The target is the UPF0102 protein SE15_06040 from Anaerolineae.

Target sequence: MKNYNHSLGSWGERLAAAYLAERGFEILERNFYTPYGELDLVIRRANEMVFVEVKTRSSEMFGWPELALTPKKRAHLLNAALYYLEQHPEFEGDWRIDVIAIRRVIGKKSPELLWIENVLA

Starting minibinder sequence: STARLLRRVDRLLRSARRRDYPSVLVQIVNIVQRVIREFRRDPEEVREFIRRVRRRLREVFAPLAREGGDAELAEQLPAADRLLSAYEALFR

In silico complex, binder last:
């Protein structure tokens, strides 16, 4: 049985994937599990691979989800990304980790989206 | 040349004491990937560059992981080394 937080996360991940696909990214993976945690999205455009952490906030709350990654979350995302790259050593392009924050706003038809590129740089 | 790129690796590793190890590791992996792309016609040069980077990572990060008790770095160093080992194997 899914709980509310799981369903909200799945909704945000689908919206982020659609948003990125509209911008020319191919979605390589969704919810890719690693020993270090889940990669929400793995995407690619030309010679660029991006690991995307998706954060969502319920329409019953103000503000954006916490945009900063804790040191622990940064390390886990890096280890998960390195694990993925190890599985695909033929990939030789640039890569980075991005955050996409999504919030549903009460009374609006469309959610709001904030894309923060290269959060480990 | 690969020598110039190795000097960039050394500069990044000197900054590692600033405790932004994830950013340093990302940049070093990107430099290795660049060497693979630019020098693939010389597989021995690529293999040697990767071996030099792996040695430097061990020399700089292993003591920091042990002495500092940094659990995240202790996981990050082996993960980076496994990736670089996989790259090195492409040129055997």
């Amino acid at each position: 049985m899914k709980n509310y937080n799981h369903s909200l996360g799945s909704w945000g991940e689908r919206l982020a994937a659609a948003y990125l696909a509209e911008r020319g990214f191919e979605i390589l993976e969704r919810n890719f599990y690693t020993p270090y945690g889940e990669l929400d999205l793995v995407i690619r455009r030309a010679n660029e691979m991006v690991f995307v952490e998706v954060k969502t906030r319920s329409s019953e709350m103000f503000g954006w989800p916490e945009l900063a990654l804790t040191p622990k979350k940064r390390a886990h995302l890096l280890n998960a990304a390195l694990y993925y790259l190890e599985q695909h050593p033929e990939f030789e392009g640039d890569w980075r980790i991005d955050v996409i924050a999504i919030r549903r706003v009460i009374g609006k038809k469309s959610p709001e989206l904030l894309w923060i590129e290269n959060v480990l740089a | 040349s690969t020598a110039r790129l190795l000097r960039r690796v050394d500069r990044l590793l000197r900054s590692a004491r600033r405790r932004d190890y994830p950013s340093v590791l990302v940049q070093i992996v990107n430099i290795v990937q660049r060497v693979i792309r630019e020098f693939r016609r010389d597989p021995e040069e690529v293999r040697e560059f990767i071996r030099r980077v792996r040695r430097r990572l061990r020399e700089v990060f292993a003591p920091l992981a042990r002495e500092g008790g940094d659990a995240e770095l202790a996981e990050q160093l082996p993960a980076a080394d496994r990736l670089l080992s996989a790259y090195e194997a492409l040129f055997r």

Every structure and binding outcome here comes from a prediction model, and none has been measured in an assay.

Round 1 makes two mutations in the binder, Q33I and R40N. Gln33, on helix 2, hydrogen bonds to the target's Trp95, while Arg40, in a loop, forms a salt bridge with the target's Glu92. The pair is predicted to diminish binding sharply, so the starting design remains the template for further mutations. The model cannot place the variant with confidence. Isoleucine cannot make the hydrogen bond and asparagine has no charge for the salt bridge, so either loss could matter.

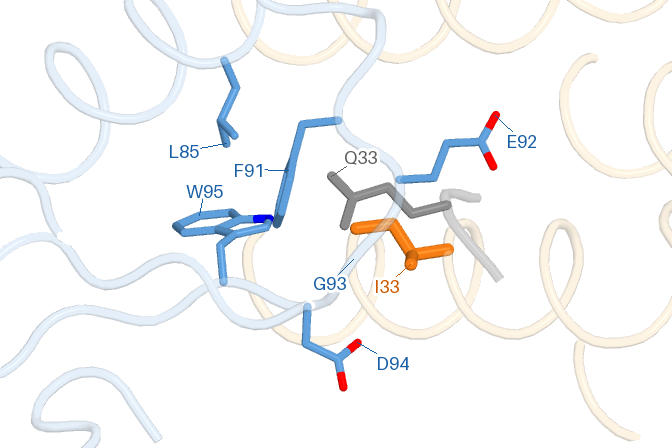
Q33I near the target's Glu92 and Trp95, with the old side chain in gray, the new one in orange and target residues in blue. Each close-up shows one of several predicted models, with close polar atoms joined by dashes; the text follows the consensus of the predictions, so the two can differ.

Round 2 tries E72L on binder helix 4, where the glutamate rests against the target's Ala75. Predicted affinity is much higher, and this variant becomes the template. The leucine keeps the Ala75 contact and also packs against the target's Lys72. A nonpolar side chain probably suits alanine's methyl group and lysine's hydrocarbon stem better than a carboxylate, which is costly to take out of water.

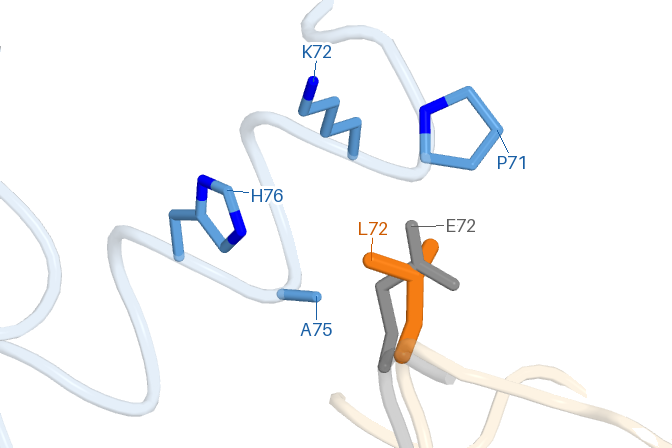
E72L with the target's Pro71, Lys72, Ala75 and His76.

Round 3 combines E75V and L83Y, both on helix 4. The binder's Glu75 lies against the target's Tyr36, and its Leu83 against the target's Leu85 and Glu86. The variant scores far below the template and is set aside. With no reliable pose to inspect, we can only guess that valine is too short to reach Tyr36, or that tyrosine is too bulky for the leucine's place.

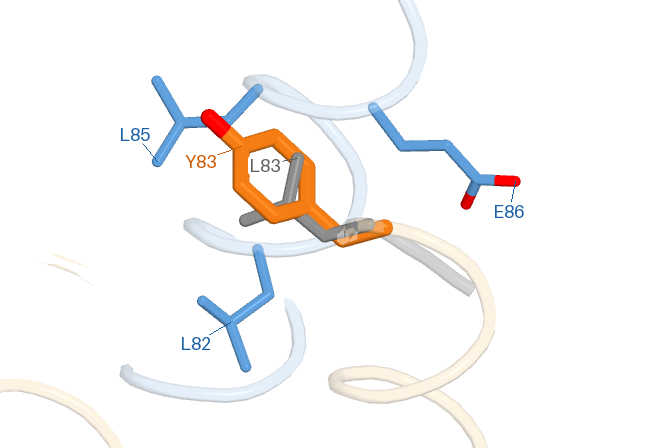
L83Y laid onto the template's pose, beside the target's Leu82, Leu85 and Glu86.

Round 4 brings V29I and R82H. The binder's Val29 touches the target's Trp95. Its Arg82 hydrogen bonds to the target's Tyr36, and both packs against and forms a salt bridge with the target's Glu86. Together the mutations are expected to hurt badly, and neither is kept. Ile29 holds on to Trp95 and adds the target's Leu82, but His82 only grazes Glu86. Losing arginine's reach and charge is the likelier cause, though the isoleucine is not tested alone.

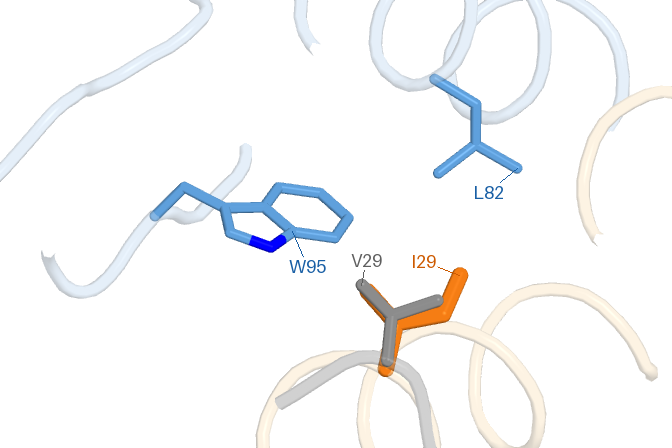
V29I with the target's Leu82 and Trp95.

In round 5, the mutations are P22A and L64M. The binder's Pro22, on helix 2, sits against the target's Leu78, while Leu64, on helix 3, has no lasting contact with the target. Predicted affinity hardly moves, and the template stays. Ala22 just brushes Leu78, and Met64 makes no lasting contact either. The proline's packing seems to contribute little.

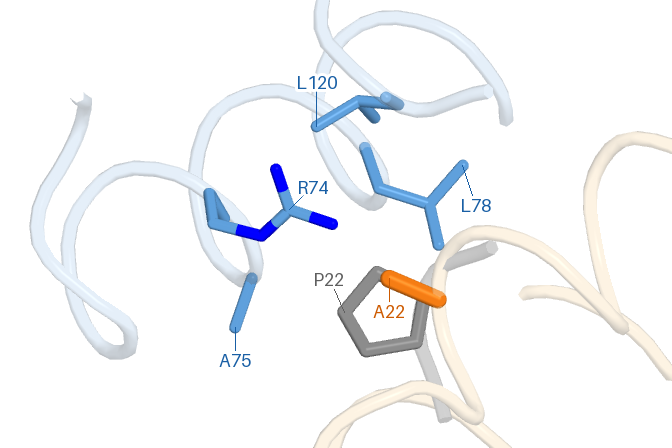
P22A near the target's Arg74, Leu78 and Leu120.

Round 6 pairs E75H with Q76Y. In the template, Glu75 meets the target's Tyr36, and Gln76 lies against the target's Ala75 and Asn79. The change is predicted to destabilize the complex severely and is dropped. His75 gives up Tyr36 for a backbone hydrogen bond with Asn79, and Tyr76 keeps Ala75 while trading Asn79 for Leu78. Elsewhere, the binder's Pro22, Ser23 and Gln33 gain packing against the target's Leu120, Ala121 and Glu92, respectively. The added contacts apparently fail to make up for what is lost.

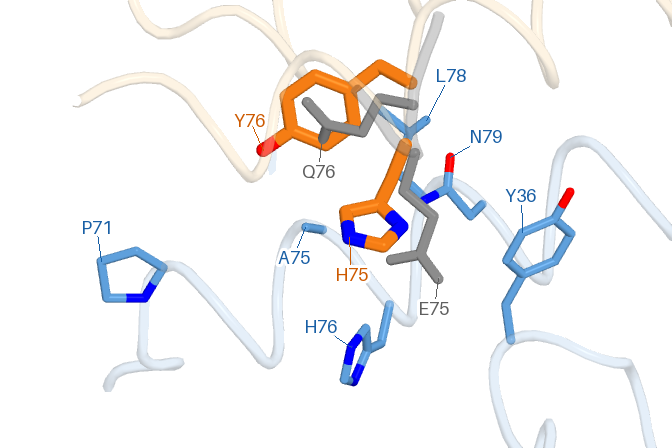
Q76Y and E75H with the target's Tyr36, Ala75, Leu78 and Asn79.

Round 7 tests V29A and E75Y, replacing the valine that touches the target's Trp95 and the glutamate that touches its Tyr36. Predicted affinity is far lower, and the template is unchanged. The model finds no convincing arrangement of the two proteins. Alanine may leave a gap beside the tryptophan, or a ring may fit poorly at position 75.

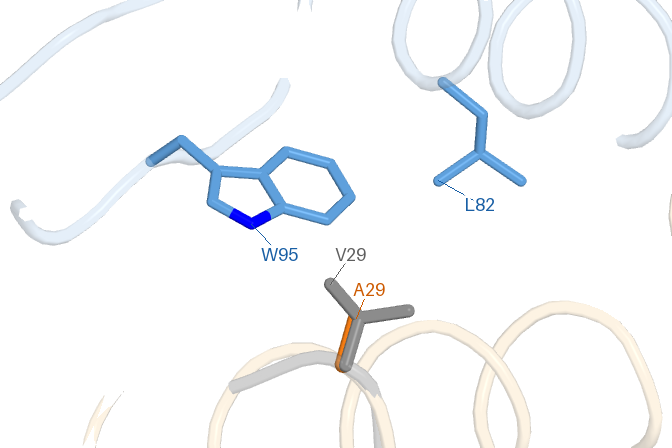
V29A laid onto the template's pose, next to the target's Leu82 and Trp95.

Round 8 applies A79I and R82L to helix 4. The binder's Ala79 contacts the target's Asn79, and Arg82 links to the target's Tyr36 and Glu86. This variant scores well below the template and is discarded. Its pose is uncertain, but leucine can make neither of arginine's polar bonds, which suggests the same problem as in round 4. Crowding by the isoleucine is also possible.

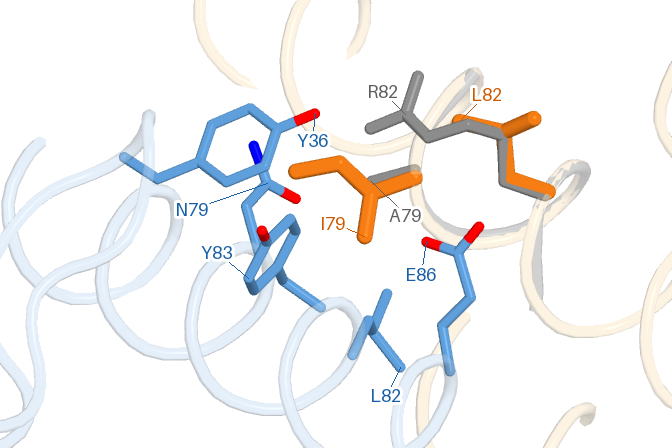
A79I and R82L laid onto the template's pose, with the target's Tyr36, Asn79, Leu82 and Glu86.

Round 9 takes E75H by itself, changing only the binder glutamate beside the target's Tyr36. It is predicted to diminish binding steeply and is not kept. No trustworthy pose emerges, so the mechanism is unclear, although a rigid ring may not fit where a flexible polar chain does. This mutation alone could account for the drop in round 6.

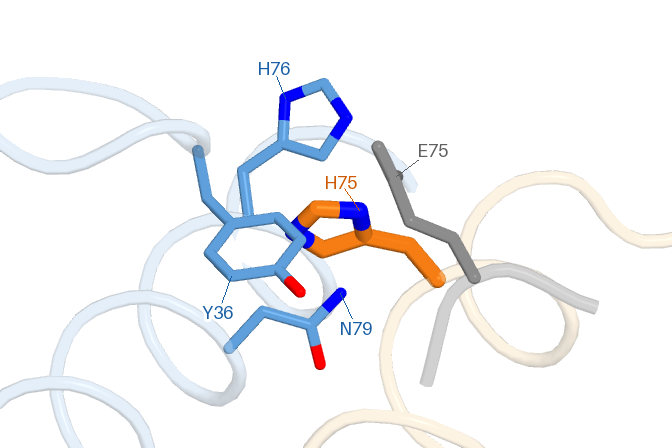
E75H laid onto the template's pose, near the target's Tyr36, His76 and Asn79.

Round 10 introduces E75R and L83E, at the binder's contacts with the target's Tyr36 and with its Leu85 and Glu86, respectively. The pair is expected to hurt a great deal, so the template stands. Again the placement is unreliable. Arginine reverses the charge at position 75, while Glu83 would put an acid beside a leucine and another acid. Either could be responsible.

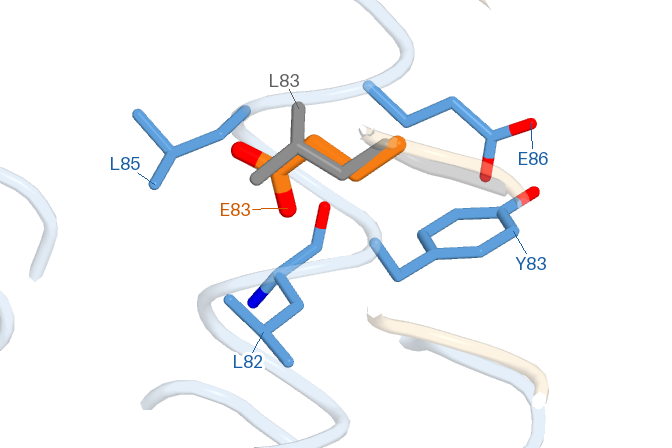
L83E laid onto the template's pose, among the target's Leu82, Leu85 and Glu86.

Round 11 makes Q76E and R82M. The binder's Gln76 packs against the target's Ala75 and Asn79, and Arg82 bonds to the target's Tyr36 and Glu86. Predicted affinity falls far below the template's, and both mutations are left behind. The model cannot settle on a pose. Methionine offers much of arginine's length without its charged tip, which again points to the polar bonds, though the new charge at position 76 may contribute.

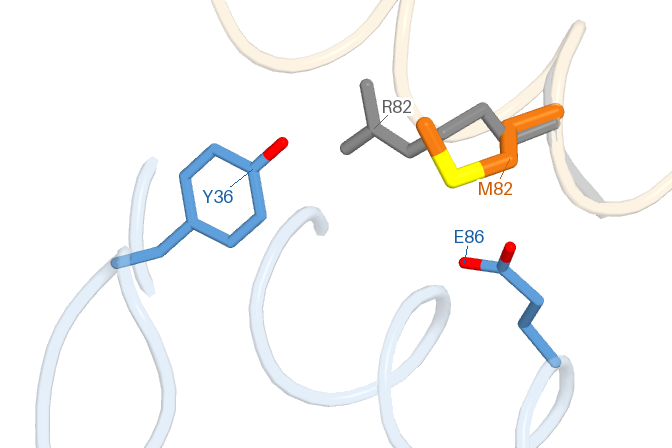
R82M laid onto the template's pose, with the target's Tyr36 and Glu86.

Round 12 tries A79V alone, at the binder alanine touching the target's Asn79. The mutation is predicted to boost binding and joins Leu72 in the template. Val79 packs against the target's Tyr36 and Leu82 as well as Asn79, and the binder's Val26 picks up the target's Leu78. Valine probably fills space that alanine leaves empty. Whether the larger isoleucine would also fit remains open, since round 8 changed Arg82 too.

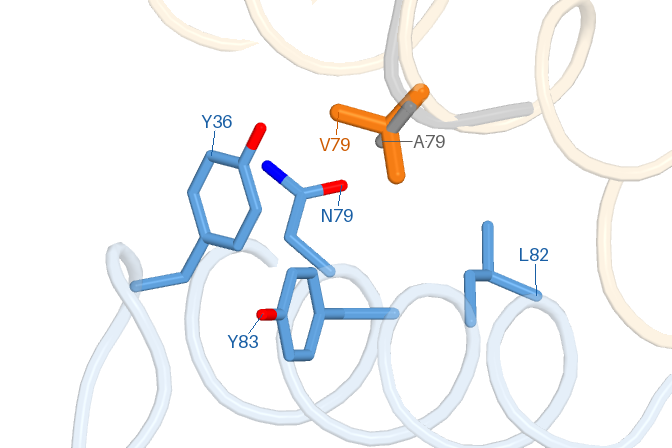
A79V with the target's Tyr36, Asn79 and Leu82.

Round 13 combines Q33L and L90R. The binder's Gln33 hydrogen bonds to the target's Trp95, and Leu90, on helix 4, leans on the target's Pro89. The pair is predicted to stabilize the complex, and both are carried forward. Leu33 packs against the target's Glu92, while Arg90 forms a salt bridge with that glutamate and a hydrogen bond to the Pro89 backbone.

Nearby, the binder's Asn30 adds packing and a backbone hydrogen bond with Trp95, and its Arg37 meets the target's Gly93. The binder's Val26 loses Leu78, and its Glu75 loses Tyr36. A closer fit around the target's Glu92 loop plausibly explains the gain, but neither mutation can take the credit alone. Gln33's hydrogen bond is dispensable here, so round 1 may have suffered from isoleucine's shape or the loss of Arg40.

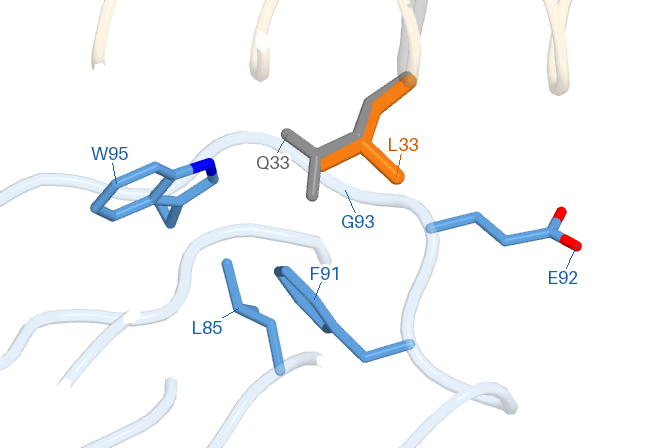
Q33L with the target's Phe91, Glu92, Gly93 and Trp95.

Round 14 tests E75Q and L83V. The binder's Glu75 now only skims the target's His76 and Asn79, while Leu83 packs against the target's Leu82, Leu85 and Glu86. The variant scores level with the template, which is retained. Gln75 makes the same faint contacts and Val83 loses Leu85. The binder's Leu33 and Tyr87 gain contacts with the target's Phe91, and Tyr87 also with Pro89. Glutamine may be tolerated because it preserves glutamate's shape, or because position 75 matters less now that it has left Tyr36.

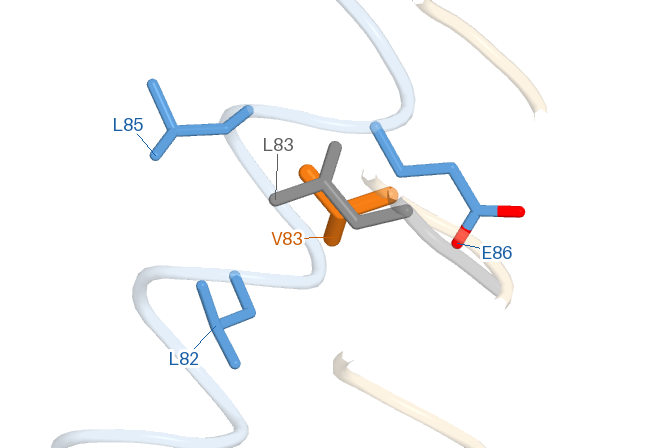
L83V beside the target's Leu82, Leu85 and Glu86.

In round 15, D20N removes the charge from a binder loop residue that forms a salt bridge with the target's Arg74. Predicted affinity is essentially unchanged, and the template keeps its aspartate. Asn20 has no persistent contact, and the binder's Pro22 comes away from the target's Arg74 and Leu78. This salt bridge seems to be worth little, perhaps because water competes for both charges.

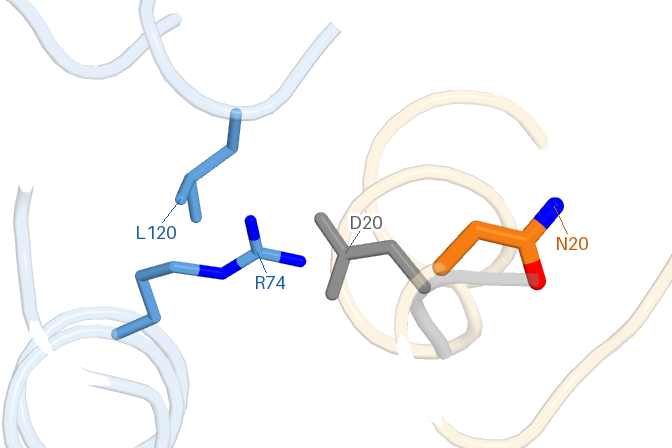
D20N near the target's Arg74 and Leu120.

Round 16 makes P22E, where the binder's proline rests on the target's Arg74 and Leu78. It is expected neither to help nor to hurt, and is not adopted. Glu22 keeps the Leu78 contact and forms a salt bridge with Arg74, but the binder's Asp20 loses its own. One acid appears simply to stand in for the other.

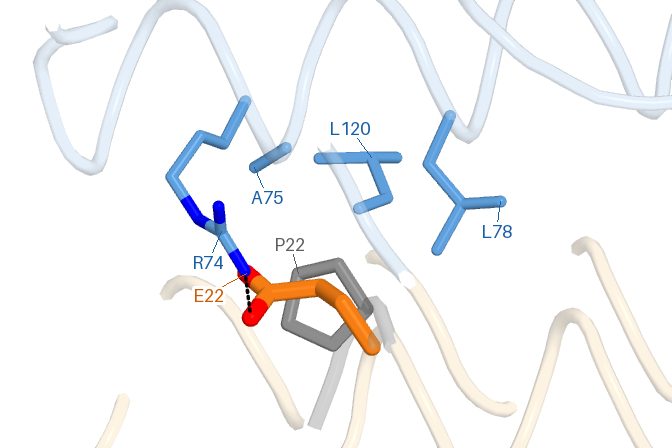
P22E with the target's Arg74, Ala75, Leu78 and Leu120.

Round 17 pairs P22V with Q76M. The binder's Pro22 touches the target's Arg74 and Leu78, and its Gln76 touches the target's Ala75 and Asn79. The result scores about the same as the template, which stays in place. Val22 adds the target's Leu120, Met76 swaps Asn79 for Leu78, and the binder's Arg90 gains packing on Pro89. However, the binder's Ser23 loses its hydrogen bond to the Leu120 backbone, so gains and losses may cancel.

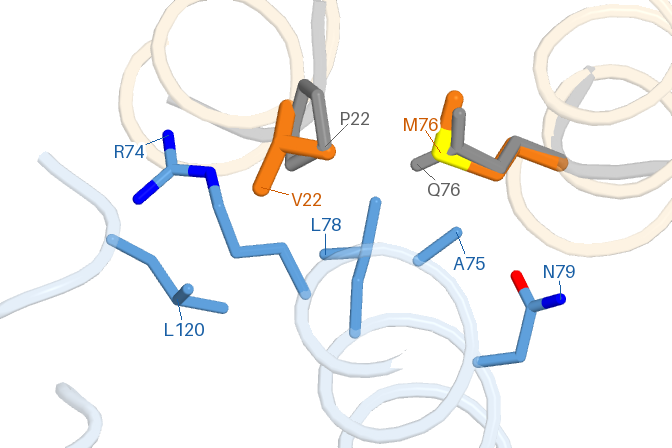
P22V and Q76M with the target's Arg74, Ala75, Leu78, Asn79 and Leu120.

Round 18 tries N30Y. The binder's Asn30 packs against the target's Trp95 and hydrogen bonds to both its backbone and its side chain. Predicted binding holds steady, and the asparagine is retained. Tyr30 keeps the packing and the backbone bond but not the side-chain bond. The binder's Val26 gains the target's Leu78, and its Tyr87 and Arg90 pack on Pro89, while its Arg37 loses Gly93 and a salt bridge with Asp94. This looks like another even trade.

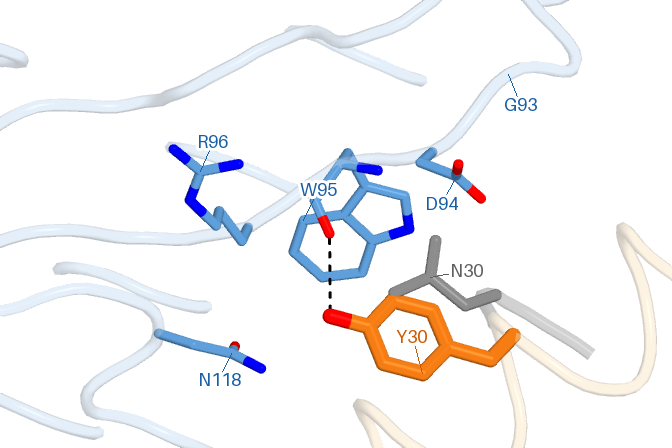
N30Y near the target's Asp94, Trp95 and Arg96.

Round 19 takes Q76Y alone, replacing the binder glutamine that lies against the target's Ala75 and Asn79. Predicted affinity stays about where it was, so the template does too. Tyr76 packs against Ala75 and Leu78, while the binder's Asp20 and Pro22 lose their contacts with Arg74 and Leu78. The ring seems to replace existing packing without adding much, which supports E75H as the main problem in round 6.

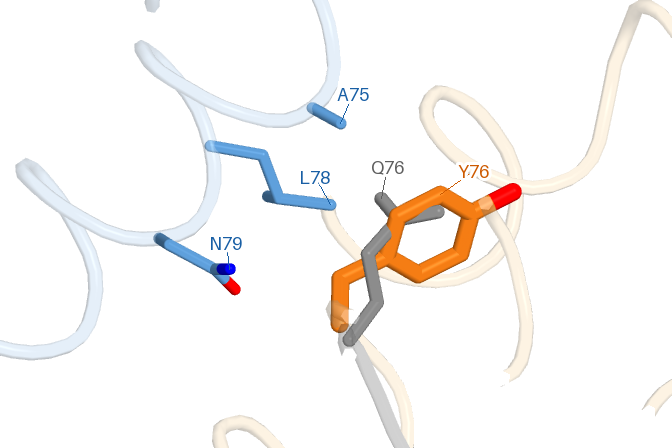
Q76Y with the target's Ala75, Leu78 and Asn79.

The best design overall is the template from round 13, carrying Q33L, E72L, A79V and L90R. Its modelled interface is confident, and its predicted affinity is far higher than the starting design's.

Final sequence: STARLLRRVDRLLRSARRRDYPSVLVQIVNIVLRVIREFRRDPEEVREFIRRVRRRLREVFAPLAREGGDALLAEQLPVADRLLSAYEARFR

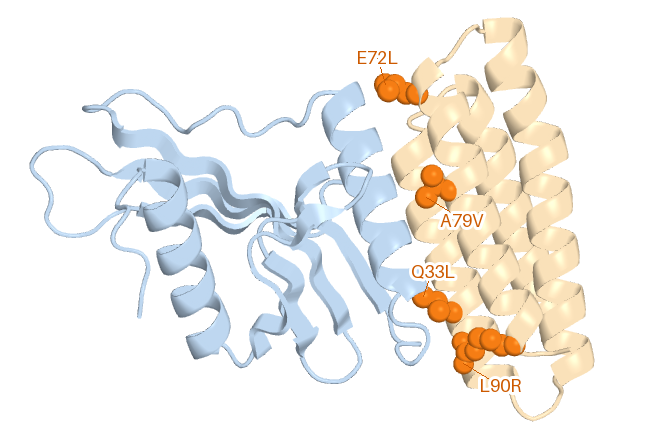
The final complex, with the target in pale blue, the binder in pale orange and side chains that differ from the start as orange spheres.

Against this target, the predictions favor modestly sized nonpolar side chains on binder helix 4. Leucine at position 72, against the target's Pro71, Lys72 and Ala75, brings the largest predicted gain, and valine at 79 adds to it by fitting among Tyr36, Asn79 and Leu82. They also favor keeping the binder's Arg82 for the target's Tyr36 and Glu86. Every replacement there scores far lower, although each comes with a second mutation.

On helix 2, the binder's Val26, Val29 and Asn30 cover the target's Trp95. The target's Glu92 is met by the binder's Arg37 and Arg40, along with Leu33 and Arg90, which are favored as a pair. Binder positions 20, 22 and 76 look forgiving, and the new contacts tried at 22 and 76 bring no predicted benefit.

At binder position 75, the predictions favor glutamate or the similarly shaped glutamine. They argue against histidine there and, less cleanly, against valine, tyrosine and arginine. Position 83 looks safest as leucine or valine, since tyrosine and glutamate appear only in variants with much lower predicted affinity.